A tyrosine on a helix of the target, a DinB-like domain-containing protein from Bacillaceae, sits where the CDR1 and CDR3 loops of the starting nanobody meet. Every structure and binding outcome here is predicted, and none has been measured.

Target: MKEKIIKEKSRIAEWALSLKDVPEDLWFMSFKEGSWGTGEVIAHLMFWDHFVMDSRLKPFLNNEGLPDLTIDVQKINDTAAAYARSSDKQELIVEFVSARNELAGLLYSMPIEMFSQAISGKGITWSHYLLGLIEHDKNHQNQIDNFF

Starting binder: QVQLVETGGGLVQTGGSLRLSCKASGRPFSAFAYGWFRQAPGKERDFVAKINWISGSTTYADSVKGRFTISRDNASNMVYLLMNNLKPEDTAVYYCAAGFYFNSPDVSEDRFKYWGQGTQVTVSS

The predicted pose of the binder on its target:
């Protein structure tokens, strides 16, 4: 399970490198009216990678509780989209790849037995949580790939 | 490209106070964590203070804890360092920095992508 999770999270970084060939005029083209384009999705994945590392994985690895944080998801998503629109395409791709590789490295450092442990107060395991994040990655990857 | 411009440095006597300001521009201000570093002559650049992006939590070097306060104002795109009870050993060039830090204890320079030019603070006895 651990090896599968790390492999699937890491694949998205390699896929994101292939997006360097997306023409500049298509990078922010909305998938449908009122939606994000490719650039916004990449920043969205990056911002949530940082959240997962700093607010989920690192606190757990440090024997800190996972407090029931009230997270303004829309604020984070809107900030990520604005960050994308102010970013150079190739720089944003490199930043995302760097964040995802750091996340994969952190997952590699987790003992295998932790993946089957329940997340305190949540009723799901770490592997269940992380597999959900993999499905989220795949949904966004498909969204982008199907647009082109 | 984030541009960071520090102001408010100068000469101050031991025991005095000074407030440094850092104006950020070029990218959305709220997307970053901000920090202050300082470099005394002939020394490596040292961490002073950090304010995290999501939580707004702050981290301080032990040498300044209780005397310095970092803050941010998202409306004006400003980062501040209020320095109280200044000592001669606080004499340095002070740098504003920006990077991605949510709730991480990591204060290494490698986590900060953007840097200002610095402002001189001199504390006389």
């Amino acid at each position: 399970m651990k090896e599968k999770i790390i492999k699937e999270k890491s694949r998205i970084a390699e896929w994101a490198l292939s997006l360097k060939d997306v023409p500049e005029d298509l990078w922010f083209m909305s998938f449908k009216e009122g939606s994000w384009g490719t650039g916004e999705v990449i920043a969205h994945l990056m911002f949530w990678d940082h959240f997962v590392m700093d607010s989920r994985l690192k606190p757990f690895l440090n024997n800190e509780g996972l407090p029931d944080l009230t997270i303004d998801v829309q604020k984070i998503n809107d900030t990520a989209a604005a960050y994308a629109r102010s970013s150079d395409k190739q720089e944003l791709i490199v930043e995302f790849v760097s964040a995802r590789n750091e996340l994969a490295g952190l997952l590699y450092s987790m003992p295998i037995e932790m993946f089957s442990q329940a997340i305190s107060g949540k009723g799901i395991t770490w592997s269940h949580y992380l597999l959900g994040l993999i499905e989220h990655d795949k949904n966004h990857q498909n969204q982008i790939d199907n647009f082109f | 490209q984030v541009q960071l411009v520090e102001t408010g440095g100068g000469l101050v006597q031991t025991g005095g106070s000074l407030r440094l300001s850092c104006k950020a521009s070029g990218r959305p201000f709220s997307a970053f964590a901000y920090g202050w570093f300082r470099q005394a002559p002939g020394k490596e650049r040292d961490f002073v203070a950090k304010i995290n992006w999501i939580s707004g939590s702050t981290t301080y070097a032990d040498s300044v804890k209780g005397r310095f306060t970092i803050s941010r104002d998202n409306a004006s795109n400003m980062v501040y360092l209020l320095m109280n009870n200044l000592k001669p050993e606080d004499t340095a060039v002070y740098y504003c920095a920006a990077g991605f830090y949510f709730n991480s204890p990591d204060v290494s320079e490698d986590r900060f992508k953007y840097w200002g030019q610095g402002t001189q603070v001199t504390v006389s006895s």

Numbering runs sequentially along each chain, without an antibody scheme. That tyrosine is target Tyr83, and binder Arg27, Ala31, Phe32 and Phe100 gather around it. In CDR2, binder Trp53 and Ile54 cover target Phe47, Phe51 and Ile76. Each mutant is built from, and compared with, the best binder so far, the incumbent.

Annotation for Arg27Ala with Arg111Tyr: predicted to be affinity-reducing. Binder Arg27 hydrogen-bonds to target Tyr83, Ser86 and Ser87 and pairs with Glu95, while Arg111 in CDR3 pairs with target Glu102. The mutant cannot be placed reliably. Losing both charges is a plausible cause, though the mutations cannot be judged separately. The starting design stays.

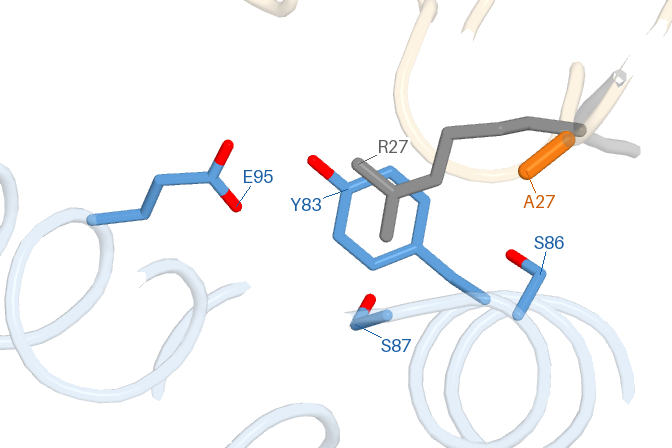
Arg27Ala overlaid on the earlier pose near target Tyr83, Ser86, Ser87 and Glu95, with the old side chain gray, the new one orange and target residues blue. Here and below, any dashes link polar atoms that lie close in one sampled model; only those that persist from model to model count as bonds in the text.

In our computational screen, Phe100Met, Phe102Tyr and Ser104Leu together are predicted to leave binding about unchanged. Of these CDR3 residues, Met100 keeps target Tyr83 but gives up Met46, Phe47 and His50, Tyr102 only grazes target Asp54, and position 104 remains peripheral. A new salt bridge from binder Lys113 to target Glu91 may offset the lost packing. The mutations are not kept.

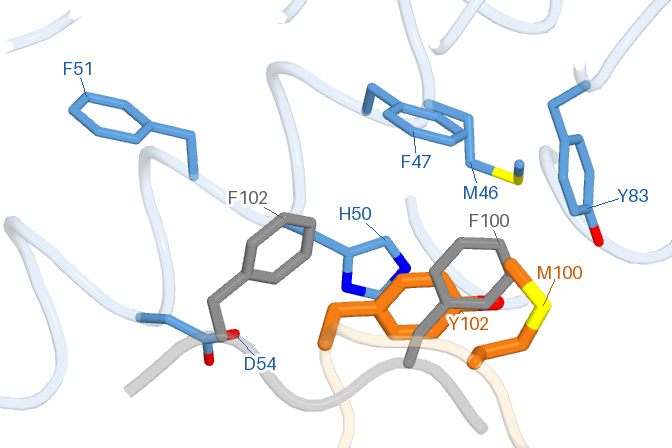
Phe100Met and Phe102Tyr beside target Met46, Phe47, His50, Asp54 and Tyr83.

Honestly, the Ala31Val and Ser104Thr mutant looks like a step backward in the prediction. Binder Ala31 lies against target Tyr83, whereas binder Ser104 hardly reaches the target. No dependable pose emerges, so crowding by the branched valine is only an inference. The incumbent holds.

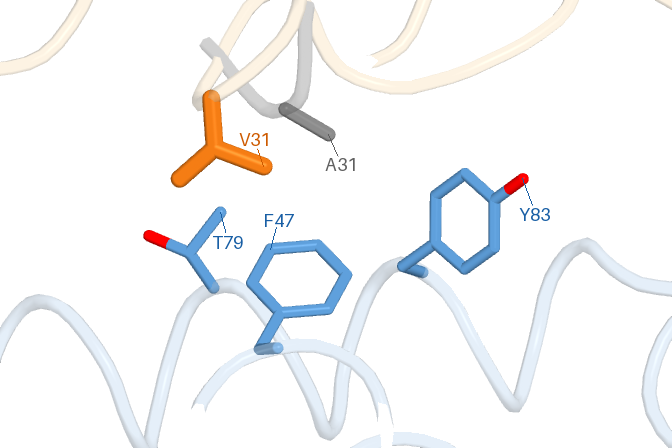
Ala31Val overlaid on the earlier pose, with target Phe47, Thr79 and Tyr83.

With Ser30Asp, the binder is predicted to bind the target more tightly. Both side chains at this CDR1 position merely brush target Thr79, and binder Arg27 loses its hydrogen bond to target Ser86, so the contacts do not explain the gain. This mutant becomes the incumbent.

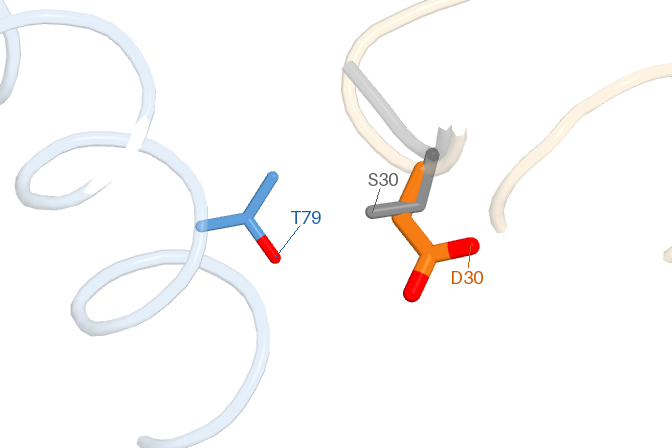
Ser30Asp next to target Thr79.

Assuming the binder acquires Arg27Asn, Phe32Met, Ile54Ser and Ser104Thr, the complex is expected to be far less stable. In the incumbent, binder Arg27 and Phe32 rest on target Tyr83, and binder Ile54 on target Ile76. The mutant has no trustworthy placement. It may suffer from giving up a long cation, an aromatic ring and a hydrophobic contact at once, and it is dropped.

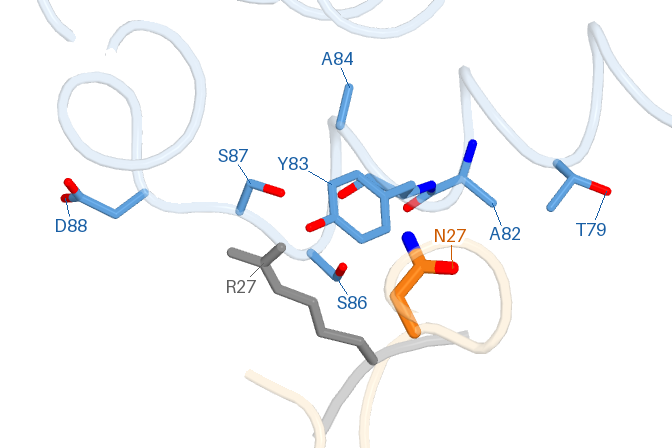
Arg27Asn overlaid on the earlier pose, near target Tyr83, Ser86 and Ser87.

Annotation for Asn103Asp with Pro105Tyr: affinity-enhancing, as modelled. Binder position 103 trades contact with target Leu69 for a salt bridge to Lys58, despite the nearby acids Asp54 and Glu102. Where proline only skimmed target Glu64, binder Tyr105 hydrogen-bonds to it and lies against target Lys58 and Asn62. Either CDR3 change could account for the gain, which comes even as binder Arg27 loses its bridge to target Glu95. Both are carried forward.

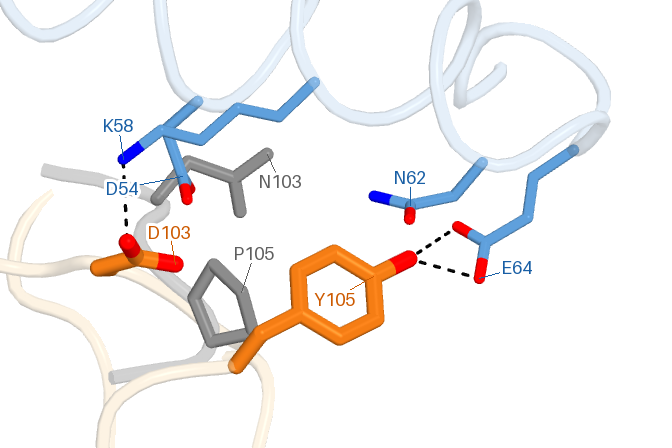
Asn103Asp and Pro105Tyr with target Asp54, Lys58, Asn62 and Glu64, the old binder overlaid on the new pose.

In our computational screen, the combination of Ser55Gly, Ser57Thr, Tyr101Asn and Asp110Ser is predicted to strengthen binding. Binder position 55 in CDR2 eases away from target Leu69, position 101 lets go of target His50, and positions 57 and 110 have no lasting contact before or after. The contacts offer no explanation. All four mutations enter the incumbent.

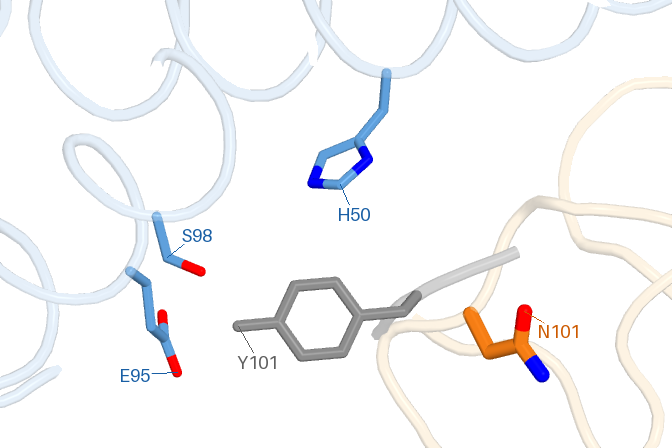
Tyr101Asn with target His50, Glu95 and Ser98.

The Asp30Gln and Tyr105Val mutant honestly looks like a computed setback. By now binder Asp30 forms a salt bridge with target Lys75, which neutral glutamine cannot replace. Valine also loses the tyrosine's hydrogen bond and packing with target Glu64. Either loss could matter, and neither mutation is kept.

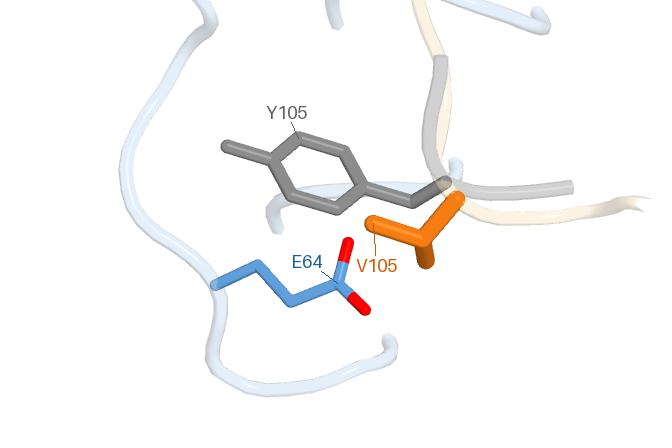
Tyr105Val near target Glu64, the old binder overlaid on the new pose.

With Arg27Gly, the modelled binder appears to hold the target far less tightly. The arginine lies along target Tyr83 and Ser86 and hydrogen-bonds to Ser86 and Ser87. Glycine has no side chain for either job, and no convincing pose is found. This lone mutation points to Arg27 as an anchor, and the arginine stays.

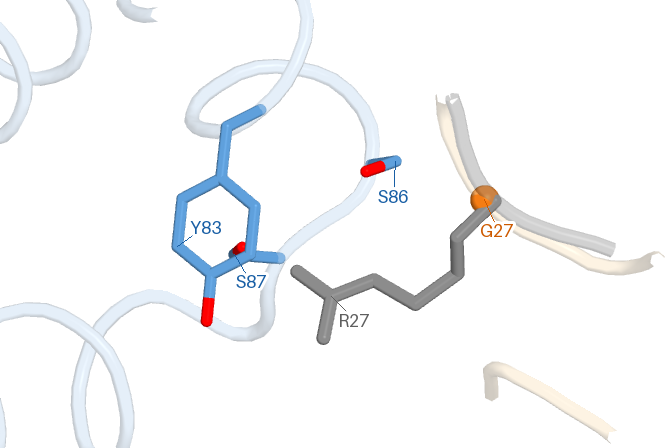
Arg27Gly beside target Tyr83, Ser86 and Ser87.

Assuming the binder acquires Pro28Ala and Asp103Tyr, the predicted complex is much less stable. Binder Tyr103 spreads over target Asp54, Lys58 and Pro59 and hydrogen-bonds to Asn62 and Glu64, but forfeits the Lys58 salt bridge. In CDR1, position 28 shifts from target Ala82 and Ser86 to Tyr83, Arg27 loses its hydrogen bonds to target Ser86, and Asp30 parts from target Lys75. Proline's rigidity may help organize that loop, though either mutation could be responsible. The incumbent stands.

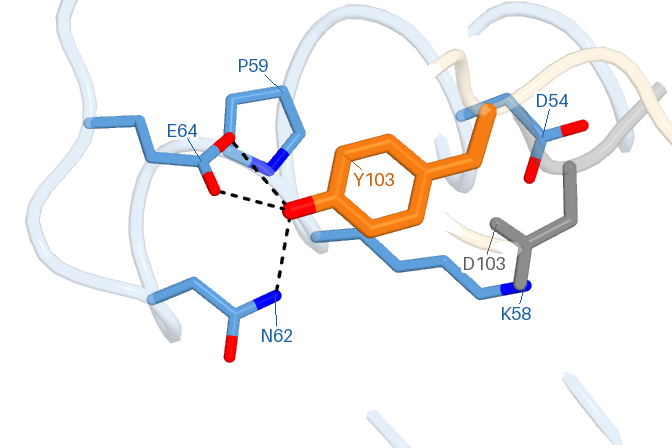
Asp103Tyr among target Asp54, Lys58, Pro59, Asn62 and Glu64.

Annotation for Phe32Trp with Asp103Trp: strongly affinity-reducing in the prediction. The incumbent sets binder Phe32 against target Tyr83 and pairs binder Asp103 with target Lys58. The bulky indoles may not fit, but without a reliable pose this remains a guess. Both are discarded.

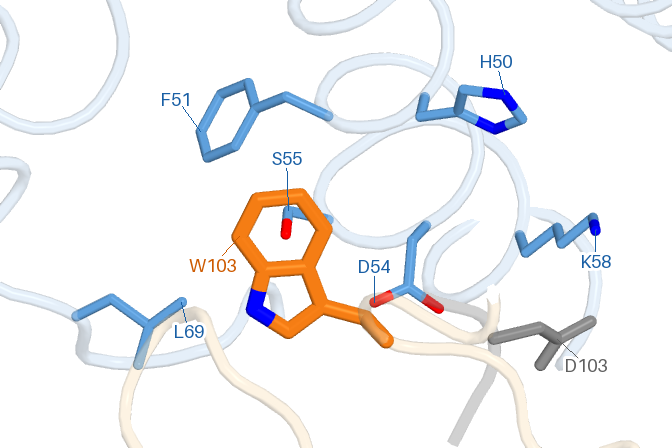
Asp103Trp overlaid on the earlier pose, near target His50, Asp54, Lys58 and Leu69.

In our computational screen, Phe102Ile, Asp103Gly and Tyr105Arg are jointly predicted to strengthen binding. Binder positions 102 and 103 release target His50 and Lys58, while binder Arg105 lies against target Asn62 and forms a salt bridge with Glu64. Binder Asn101 now hydrogen-bonds to target His50. Adding a cation and removing an acid near target Asp54 probably suits this largely acidic patch. The mutant takes over as incumbent.

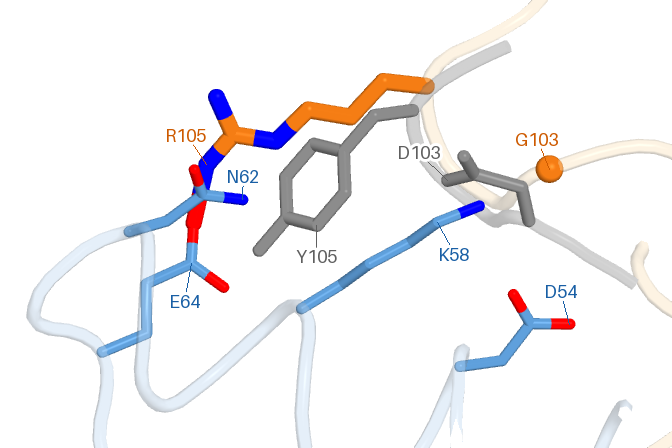
Tyr105Arg and Asp103Gly with target Asp54, Lys58, Asn62 and Glu64.

Honestly, the Phe100Tyr mutant looks like a step backward as modelled. The ring still touches target Met46, Phe47, His50 and Tyr83, and it adds a hydrogen bond to His50, so the contacts alone do not explain the loss. Stripping water from the hydroxyl may cost more than the bond returns. Phe100 is retained.

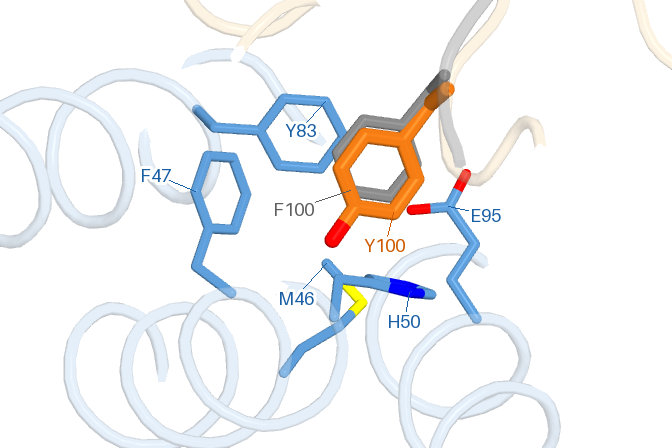
Phe100Tyr among target Met46, Phe47, His50 and Tyr83.

With Asp30Thr, Trp53Phe, Asn101Asp and Ile102Asp, the binder is computed to bind far less tightly. Position 30 swaps its salt bridge with target Lys75 for a hydrogen bond to Thr79, position 53 moves from target Phe47 to Lys75, and position 101 loses target His50. Binder Phe32 and Ile54 also slip off target Tyr83 and Ile76, respectively. The new aspartates may add repulsion near target Asp54. Nothing is carried forward.

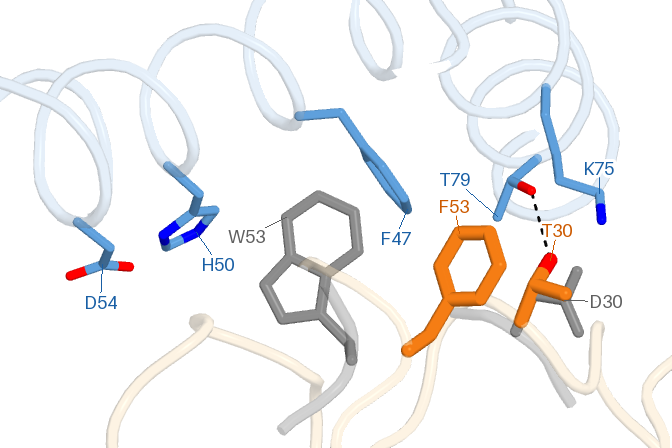
Trp53Phe and Asp30Thr with target Phe47, Lys75 and Thr79.

Assuming the binder acquires Arg27Gln, Asp30Asn, Ala31Ile and Phe100Trp, the complex is expected to be far less stable. The first two mutations neutralize the residues facing target Ser86, Ser87 and Lys75, and the others add bulk against target Phe47 and Tyr83. The mutant cannot be placed with confidence, so lost polar contacts and crowding are only candidate causes. The incumbent remains.

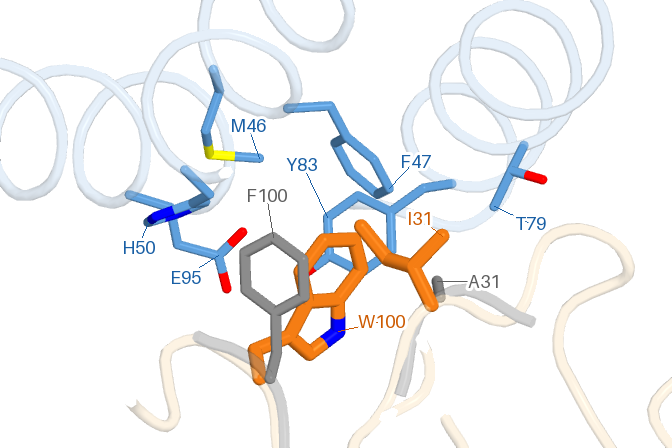
Phe100Trp and Ala31Ile overlaid on the earlier pose, with target Met46, Phe47, His50 and Tyr83.

The best design overall carries Ser30Asp, Ser55Gly, Ser57Thr, Tyr101Asn, Phe102Ile, Asn103Gly, Pro105Arg and Asp110Ser. It is predicted to bind far better than the start, with a confidently modelled interface.

Final binder: QVQLVETGGGLVQTGGSLRLSCKASGRPFDAFAYGWFRQAPGKERDFVAKINWIGGTTTYADSVKGRFTISRDNASNMVYLLMNNLKPEDTAVYYCAAGFNIGSRDVSESRFKYWGQGTQVTVSS

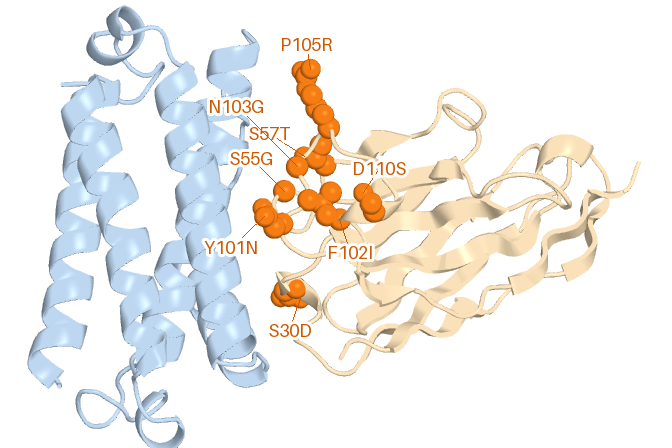
The whole final complex, with the target pale blue, the binder pale orange and side chains that differ from the start as orange spheres.

The predictions favor a binder that surrounds target Tyr83. Arginine at binder position 27, reaching target Ser86 and Ser87, has the clearest support. Proline at 28, a small residue at 31 and phenylalanine at 32 complete the enclosure, although these are tested only in combinations. Phenylalanine at 100 spans target Met46, Phe47, His50 and Tyr83, and methionine is tolerated there in one combination, suggesting a preference for nonpolar side chains. Binder Trp53 and Ile54 cover the neighboring hydrophobic surface.

Around that core, the predictions favor matched polar partners: aspartate at 30 for target Lys75, asparagine at 101 for target His50 and arginine at 105 for target Glu64. They disfavor shortening Arg27 or adding a hydroxyl at 100. Less certainly, they also disfavor extra bulk at 31 and 32, large aromatics at 103 and acids at 101 and 102. Additional contacts do not by themselves mean tighter predicted binding.